The target was a universal stress protein from Pseudomonadota: MYTRILVTTDGSNLSKKAVTHAIQLAATCGAELVALKVVPRYPHAYFEGSIPLSAEEIGRIEKQWTESAQAQLAVIEKSAKAKSVVVKAVTVKSDIVSEAIIATAKKHKAELIVMASHGRKGIKRLLLGSETQQVLTHSHIPVLVLR

The starting design was a 94-residue minibinder: GHHLRYFSIRQPEPGGPLVIERREGDRVLRRFVAHNQEELRAIFRVERADPNYPKHFVLQLADDDDEDEDEEEEEERERRLEELSRRLALVQAQ

The two are predicted to dock like this:
């Protein structure tokens, strides 16, 4: 039986289903849940030929992205609590989603990673999206992919 | 993924048998059919003995549905996925 499960979400419908399944699985196993949302960094390189945003403006945008992620995680916390599942909500700023997922799972000693087959940019005809393939390739922790 | 190794687990029909494939990338190395939980357990007991046992699982219902699926059909699909996840977790706990 798993004692700690990490689930990651990007806010897509498929990732919301993965979260629902991870909560149910945690309830069945008596496991604690770590709910992760990876937050992007603002892409500074896009503005090399134009007037760049100030560091203050970039900070404000990234803060808004973090607050949105926390709101999404709060919904997950409420759903987990309704099923008597102990949950820890985590945000991580990173440009490399798969590395953030694996590092967070390791940090929190998760025994299973639950994730969707595709993210928001996924092409349904493909079996696995690129981020999911990267996690499966590099993770030493078991990964359950929902499709 | 050329070296990606995992199990793909599908239930083509509601209430029907599970189709389990041990895969490497796009290749299917072995295929099994489990008609019940006991057969599912037996399959993984044998496969787990292999030192190259894959740690990763992809769960999928056969209905890759981008069609006109109503709310009732979506809920049933989700219930089937939840049940499949539970059955798999029980096998891994053994």
């Amino acid at each position: 039986m798993y004692t700690r499960i990490l689930v990651t979400t990007d806010g897509s419908n498929l990732s919301k289903k993965a979260v629902t399944h991870a909560i149910q699985l945690a309830a069945t196993c008596g496991a604690e849940l770590v709910a992760l949302k990876v937050v992007p960094r603002y892409p500074h390189a896009y503005f090399e030929g134009s007037i760049p945003l100030s560091a203050e403006e970039i900070g404000r945008i990234e803060k808004q992205w973090t607050e949105s992620a926390q709101a999404q995680l709060a919904v997950i916390e409420k759903s987990a609590k309704a099923k008597s599942v102990v949950v820890k909500a985590v945000t991580v700023k990173s440009d490399i989603v798969s590395e953030a997922i694996i590092a967070t799972a390791k940090k929190h000693k998760a025994e299973l990673i639950v994730m969707a087959s595709h993210g928001r940019k996924g092409i349904k005809r493909l079996l696995l999206g690129s981020e999911t393939q990267q996690v499966l390739t590099h993770s030493h922790i078991p990964v359950l992919v929902l499709r | 993924g050329h070296h990606l190794r995992y199990f793909s687990i599908r239930q083509p029909e509601p209430g029907g048998p599970l189709v389990i494939e041990r895969r490497e990338g796009d290749r299917v190395l072995r295929r099994f059919v489990a008609h019940n939980q006991e057969e599912l357990r037996a399959i993984f007991r044998v496969e787990r003995a292999d030192p190259n046992y894959p740690k990763h699982f992809v769960l999928q219902l056969a209905d890759d549905d981008d069609e006109d699926e109503d709310e009732e059909e979506e809920e049933e699909r989700e219930r089937r996925l939840e049940e499949l996840s539970r059955r798999l977790a029980l096998v891994q706990a053994q």

The site had two parts. The binder's fourth strand paired, backbone to backbone, with the target strand from Val143 to Arg147, while its second helix lay against the target helix bearing Lys17, His21 and Thr28. Every structure and outcome here was computed, and none was confirmed by experiment.

## Variant 1: Gln60

Gln60→Asp, in the fourth strand, was predicted to boost binding. Glutamine had rested against target Arg147, and aspartate kept that contact while adding a salt bridge. Binder Leu81 also reached target Leu146. The charge pairing probably helped, and this variant became the working design.

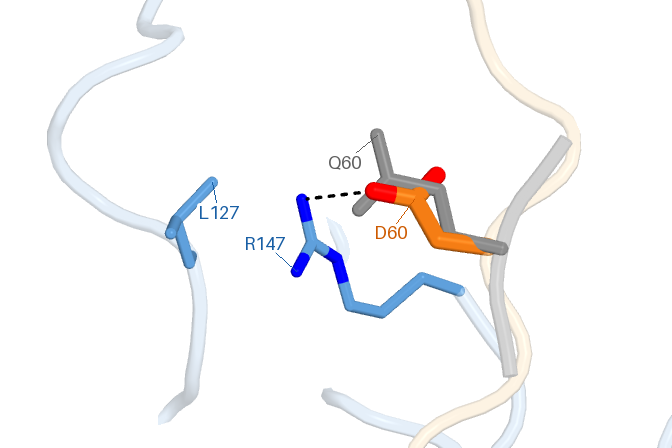
Gln60→Asp, with the old side chain in gray, the new one in orange, and target Leu127 and Arg147 in blue. These views use one predicted model apiece and draw its polar contacts as dashes; the text goes by what most predictions agree on, which may be fewer bonds.

## Variant 2: Phe57, Arg77, Ala93

Phe57→Trp/Arg77→Phe/Ala93→Pro was computed to be unfavorable and was dropped. Tryptophan preserved the strand pairing and touched target Leu144, while Phe77 removed a positive charge beside target Lys17. At the helix end, proline lost alanine's backbone hydrogen bond with target Met1. Proline may have been costly, but its effect was not isolated.

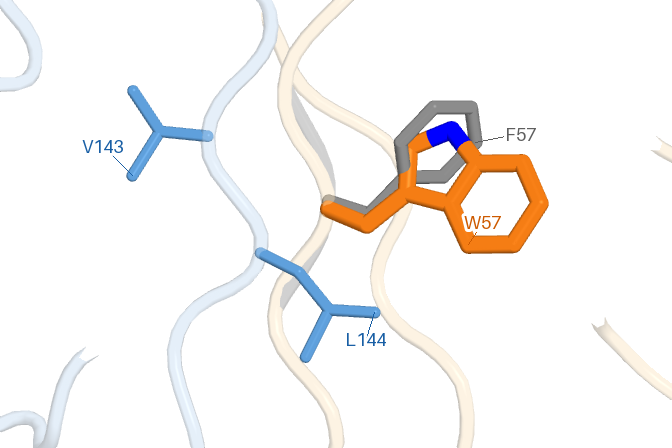
Phe57→Trp beside target Val143 and Leu144.

## Variant 3: Glu69

The loop edit Glu69→Arg left predicted binding essentially unchanged. Glutamate had only grazed target Lys17, and arginine found no lasting partner, suggesting that charge mattered little here. The working design stayed as it was.

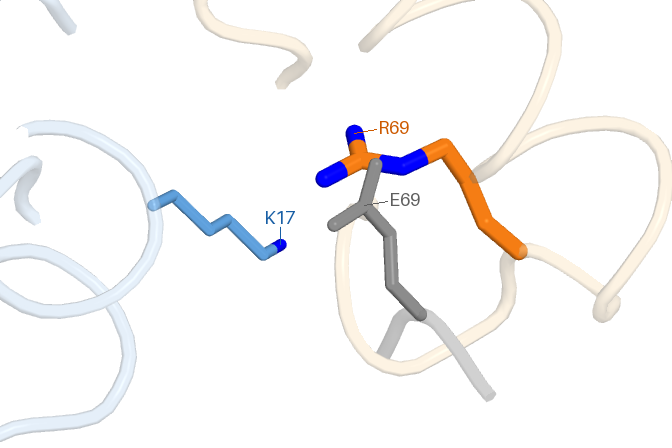
Glu69→Arg with target Lys17.

## Variant 4: Phe57, Leu59, Ala89

Phe57→Glu/Leu59→Thr/Ala89→Ile was predicted to destabilize the complex severely and was discarded. Binder Phe57 and Leu59 had paired with the target strand, and Ala89, in the helix, had sat against target Leu25. The variant could not be placed reliably, so its contacts were unknown. Polar groups along a hydrophobic strand, or crowding by isoleucine, could have been responsible.

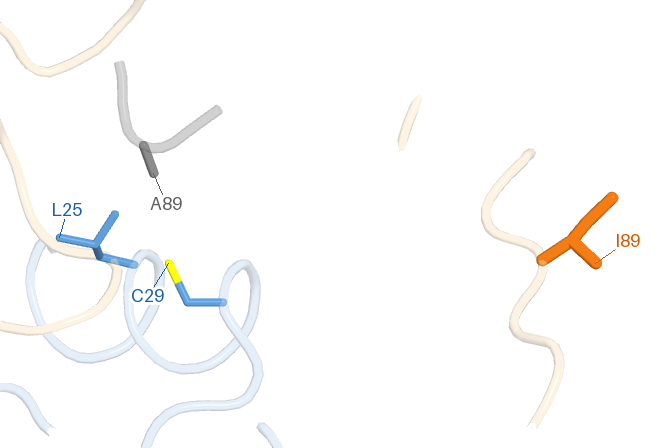
Ala89→Ile laid onto the earlier design's pose, near target Leu25 and Cys29.

## Variant 5: Arg86, Leu90, Ala93

Late in the second helix, Arg86→His/Leu90→Pro/Ala93→Leu was computed to be neutral. Histidine loosened the contact with target Thr28, and proline gave up a faint one with target Met1. Leu93 traded alanine's hold on that methionine for target Tyr2 and Cys29. Gains and losses may have cancelled, and the edits were not kept.

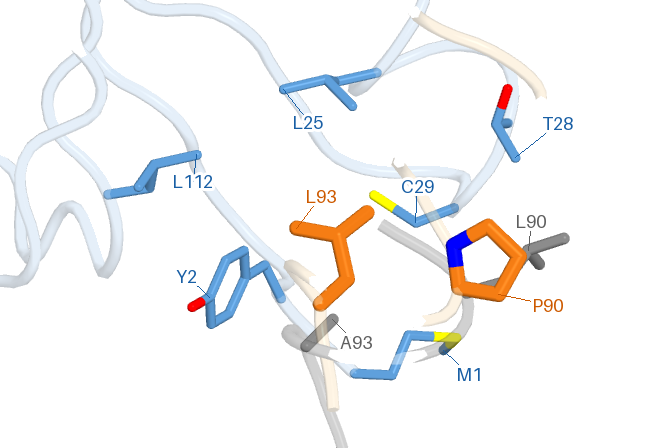
Ala93→Leu/Leu90→Pro among target Met1, Tyr2, Thr28 and Cys29.

## Variant 6: His56, Leu59, Glu67

His56→Glu/Leu59→Tyr/Glu67→Lys was predicted to diminish binding sharply and was set aside. In the strand, His56 had hydrogen-bonded to the backbone of target Leu136 and Val143, and Leu59 had lain against target Leu144 and Leu146. The binder's loop residue Glu67 had no regular partner. No dependable arrangement emerged for the variant, but those earlier contacts made the strand edits the likelier causes.

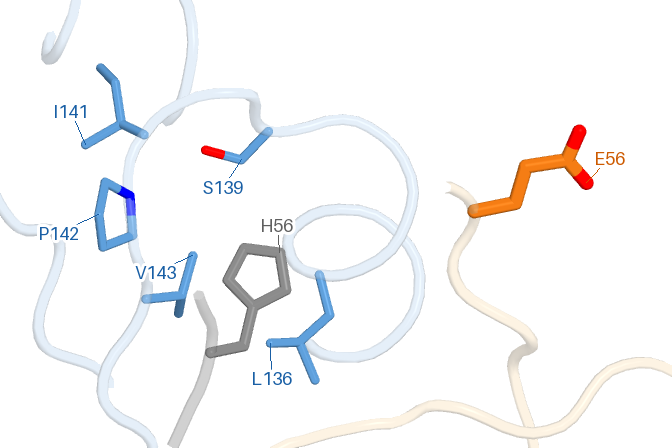
His56→Glu overlaid on the earlier design's pose, with target Leu136, Pro142 and Val143.

## Variant 7: Glu74, Arg77, Leu81

Predicted binding hardly moved with the helix edits Glu74→Asp/Arg77→Met/Leu81→Met, which were not retained. Asp74 made no lasting contact, Met77 touched target Lys17 without arginine's repelling charge, and Met81 kept target Leu146 but lost His21. Binder Asp60 also lost its salt bridge, so either other changes compensated or that bridge was dispensable.

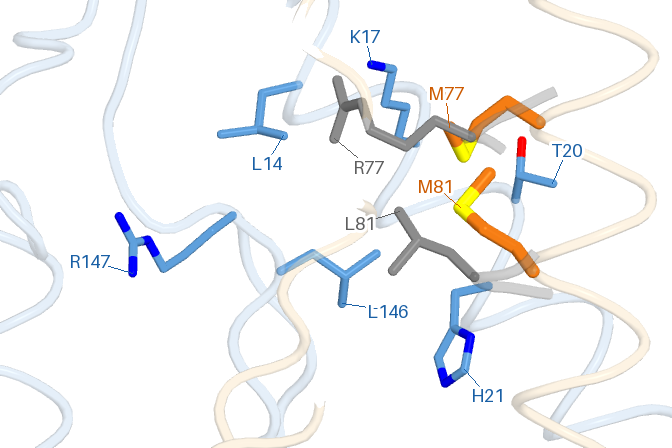
Leu81→Met/Arg77→Met with target Lys17, His21 and Leu146.

## Variant 8: Leu59, Glu82, Leu90

Together, Leu59→Tyr/Glu82→Leu/Leu90→His were predicted to destabilize the complex. Tyrosine maintained the strand pairing but lost target Leu146. In the helix, Leu82 forfeited a salt bridge with target Lys83, and His90 lost a glancing contact with target Met1. Any of these could have contributed, and the working design stood.

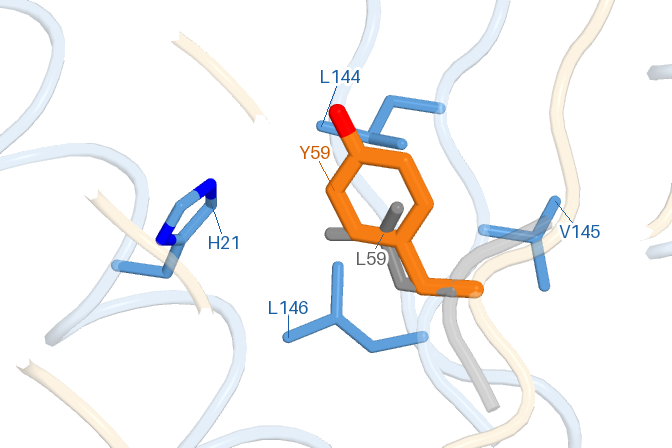
Leu59→Tyr with target His21, Leu144, Val145 and Leu146.

## Variant 9: Val58

Val58→Leu, in the strand, was computed to make little difference and was not adopted. Leucine stayed on target Val145 and exchanged target Arg147 for Leu127. The position apparently had room for a larger hydrophobic side chain, though size alone brought no benefit.

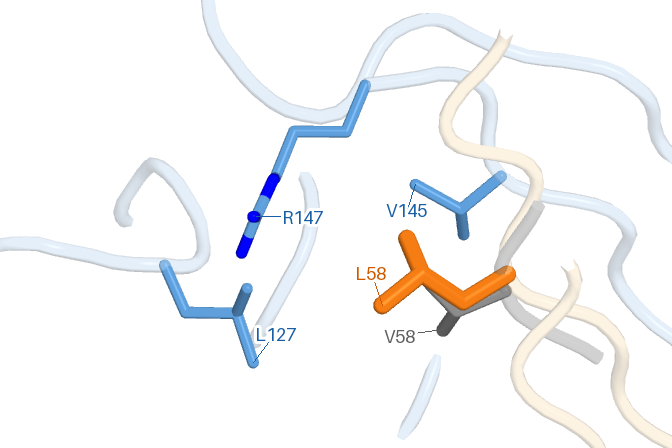
Val58→Leu beside target Leu127, Val145 and Arg147.

## Variant 10: Arg77

With Arg77→Lys, the predicted stability of the complex held level. This helix position no longer touched target Lys17, so a like-charge encounter and a packing contact disappeared together, perhaps offsetting each other. The working design kept arginine.

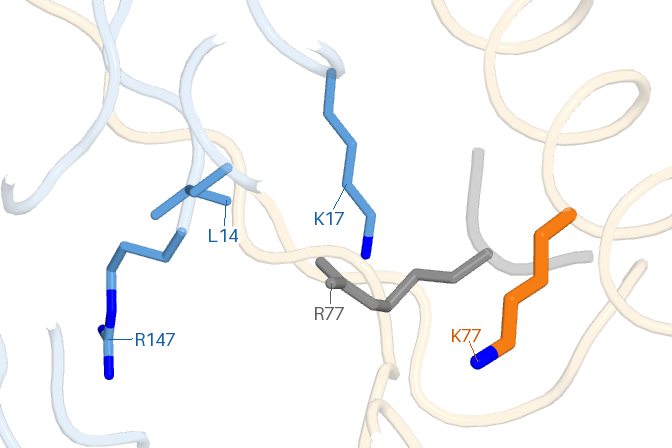
Arg77→Lys with target Leu14, Lys17 and Arg147.

## Variant 11: Glu74, Leu81, Ala93

Glu74→Tyr/Leu81→Ala/Ala93→Thr, all in the second helix, was computed to be neutral and went no further. Tyrosine found no steady partner, alanine lost target Leu146 and only brushed His21, and threonine touched target Met1 without the earlier backbone bond. The contacts did not explain why these losses were tolerated.

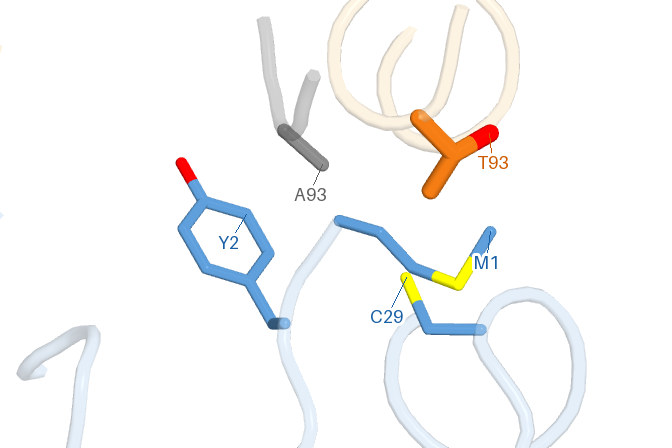
Ala93→Thr near target Met1, Tyr2 and Cys29.

## Variant 12: Leu4, Asp60, Leu61

Leu4→Phe/Asp60→Glu/Leu61→Val was predicted neither to boost nor to diminish binding, and was left behind. From its loop, Phe4 reached beyond target Leu136 to Leu128, Gln133 and Thr137. Glu60 preserved the salt bridge with target Arg147, while Val61, just past the strand, slipped away from that arginine. Either acidic residue seemed to serve at position 60.

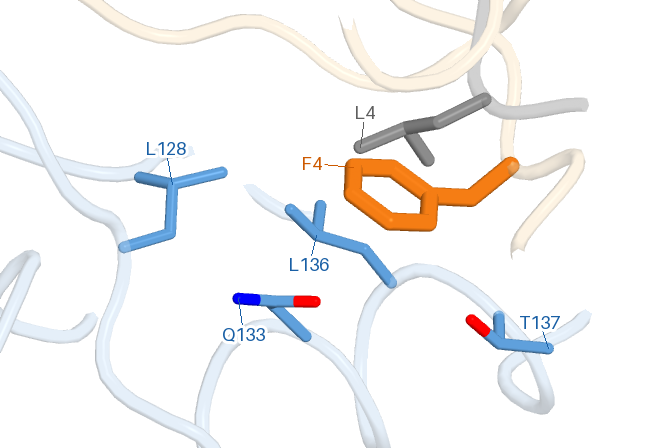
Leu4→Phe among target Leu128, Gln133, Leu136 and Thr137.

## Variant 13: Val58, Asp64, Gln92

Val58→Ile/Asp64→Glu/Gln92→Met was predicted to stabilize the complex greatly and became the working design. Near the helix end, glutamine had scarcely reached target Tyr2, whereas methionine nestled against Tyr2, Leu112 and Leu144, a hydrophobic patch suited to its flexible, nonpolar chain.

Isoleucine, whose branched shape favors strands, kept target Arg147 and exchanged Val145 for Leu128. Binder Leu61 extended the pairing through a backbone hydrogen bond with target Arg147, while loop position 64 remained unengaged. Both hydrophobic edits were plausible contributors, but neither was tested alone.

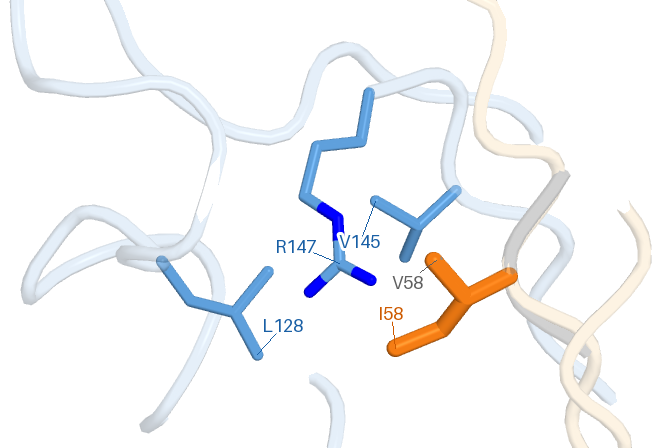
Val58→Ile beside target Leu128, Val145 and Arg147.

## Variant 14: Gln11, Ala42, Leu90

Gln11→Glu/Ala42→Glu/Leu90→Tyr was computed to be favorable, and all three edits joined the working design. Leucine had touched target Thr28, and tyrosine's broad ring spanned both Thr28 and Met1. Binder positions 11, in a loop, and 42, in the first helix, had no persistent target contact before or after. Tyrosine offered the most direct explanation, although the added negative charges could also have mattered.

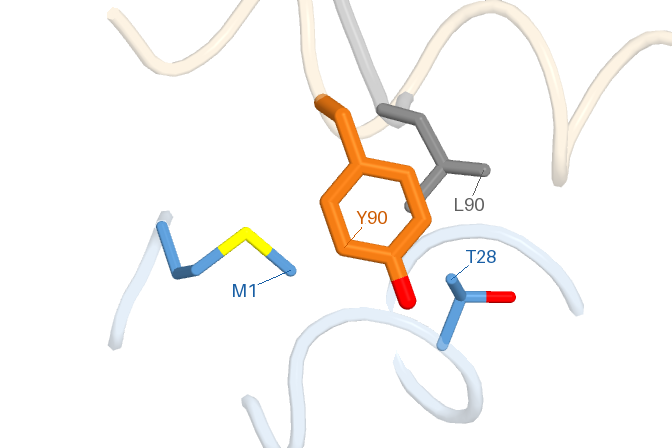
Leu90→Tyr with target Met1 and Thr28.

## Variant 15: Lys55, Leu59, Leu61

In and around the fourth strand, Lys55→Val/Leu59→Phe/Leu61→Met was predicted to diminish binding greatly and was rejected. Valine kept target Pro142 but lost His140, and methionine traded target Lys17 for a backbone hydrogen bond to Arg125. Phenylalanine retained the pairing and gained contacts with target His21, Leu144 and Leu146. These changes did not readily explain so large a drop.

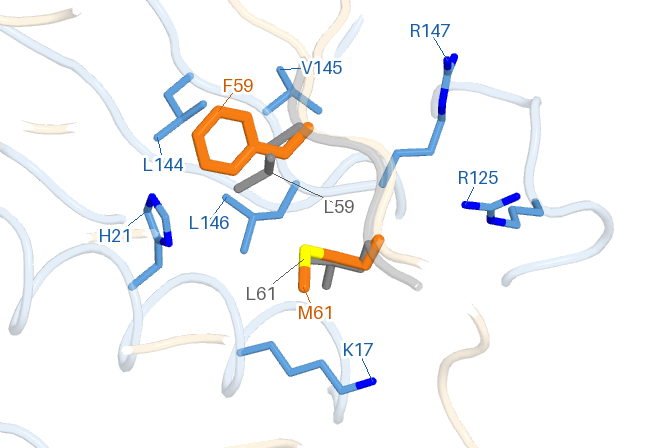
Leu59→Phe/Leu61→Met with target Lys17, His21, Arg125, Leu144 and Leu146.

## What the predictions favored

The best design came from variant 14 and carried Gln11→Glu/Ala42→Glu/Val58→Ile/Gln60→Asp/Asp64→Glu/Leu90→Tyr/Gln92→Met. It was computed to be far more favorable than the start.

Its sequence was: GHHLRYFSIREPEPGGPLVIERREGDRVLRRFVAHNQEELREIFRVERADPNYPKHFILDLADEDDEDEDEEEEEERERRLEELSRRLAYVMAQ

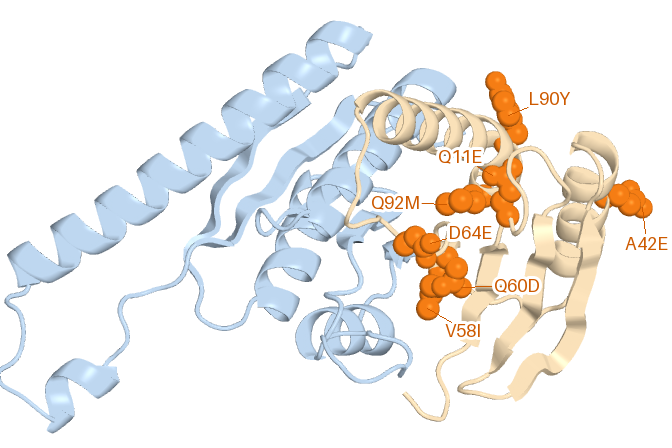
The final complex, with the target in pale blue, the binder in pale orange, and side chains changed from the start as orange spheres.

The predictions favored a binder strand paired with target Val143 through Arg147. Along it, His56 supplied hydrogen bonds, Phe57, Ile58, Leu59 and Leu61 supplied hydrophobic side chains, and an acid at position 60 met target Arg147. On the binder's helix, they favored a design with nonpolar Met92 against target Tyr2, Leu112 and Leu144, aromatic Tyr90 across target Met1 and Thr28, and acidic Glu82 paired with target Lys83.

The main thing to avoid appeared to be disturbing that strand. Variants with glutamate at binder position 56 or 57 fared much worse, and every replacement of Leu59 lost ground, though always alongside other edits. Proline at position 93 and loss of the acid at 82 also warranted caution, and extra contacts alone did not guarantee better predicted binding.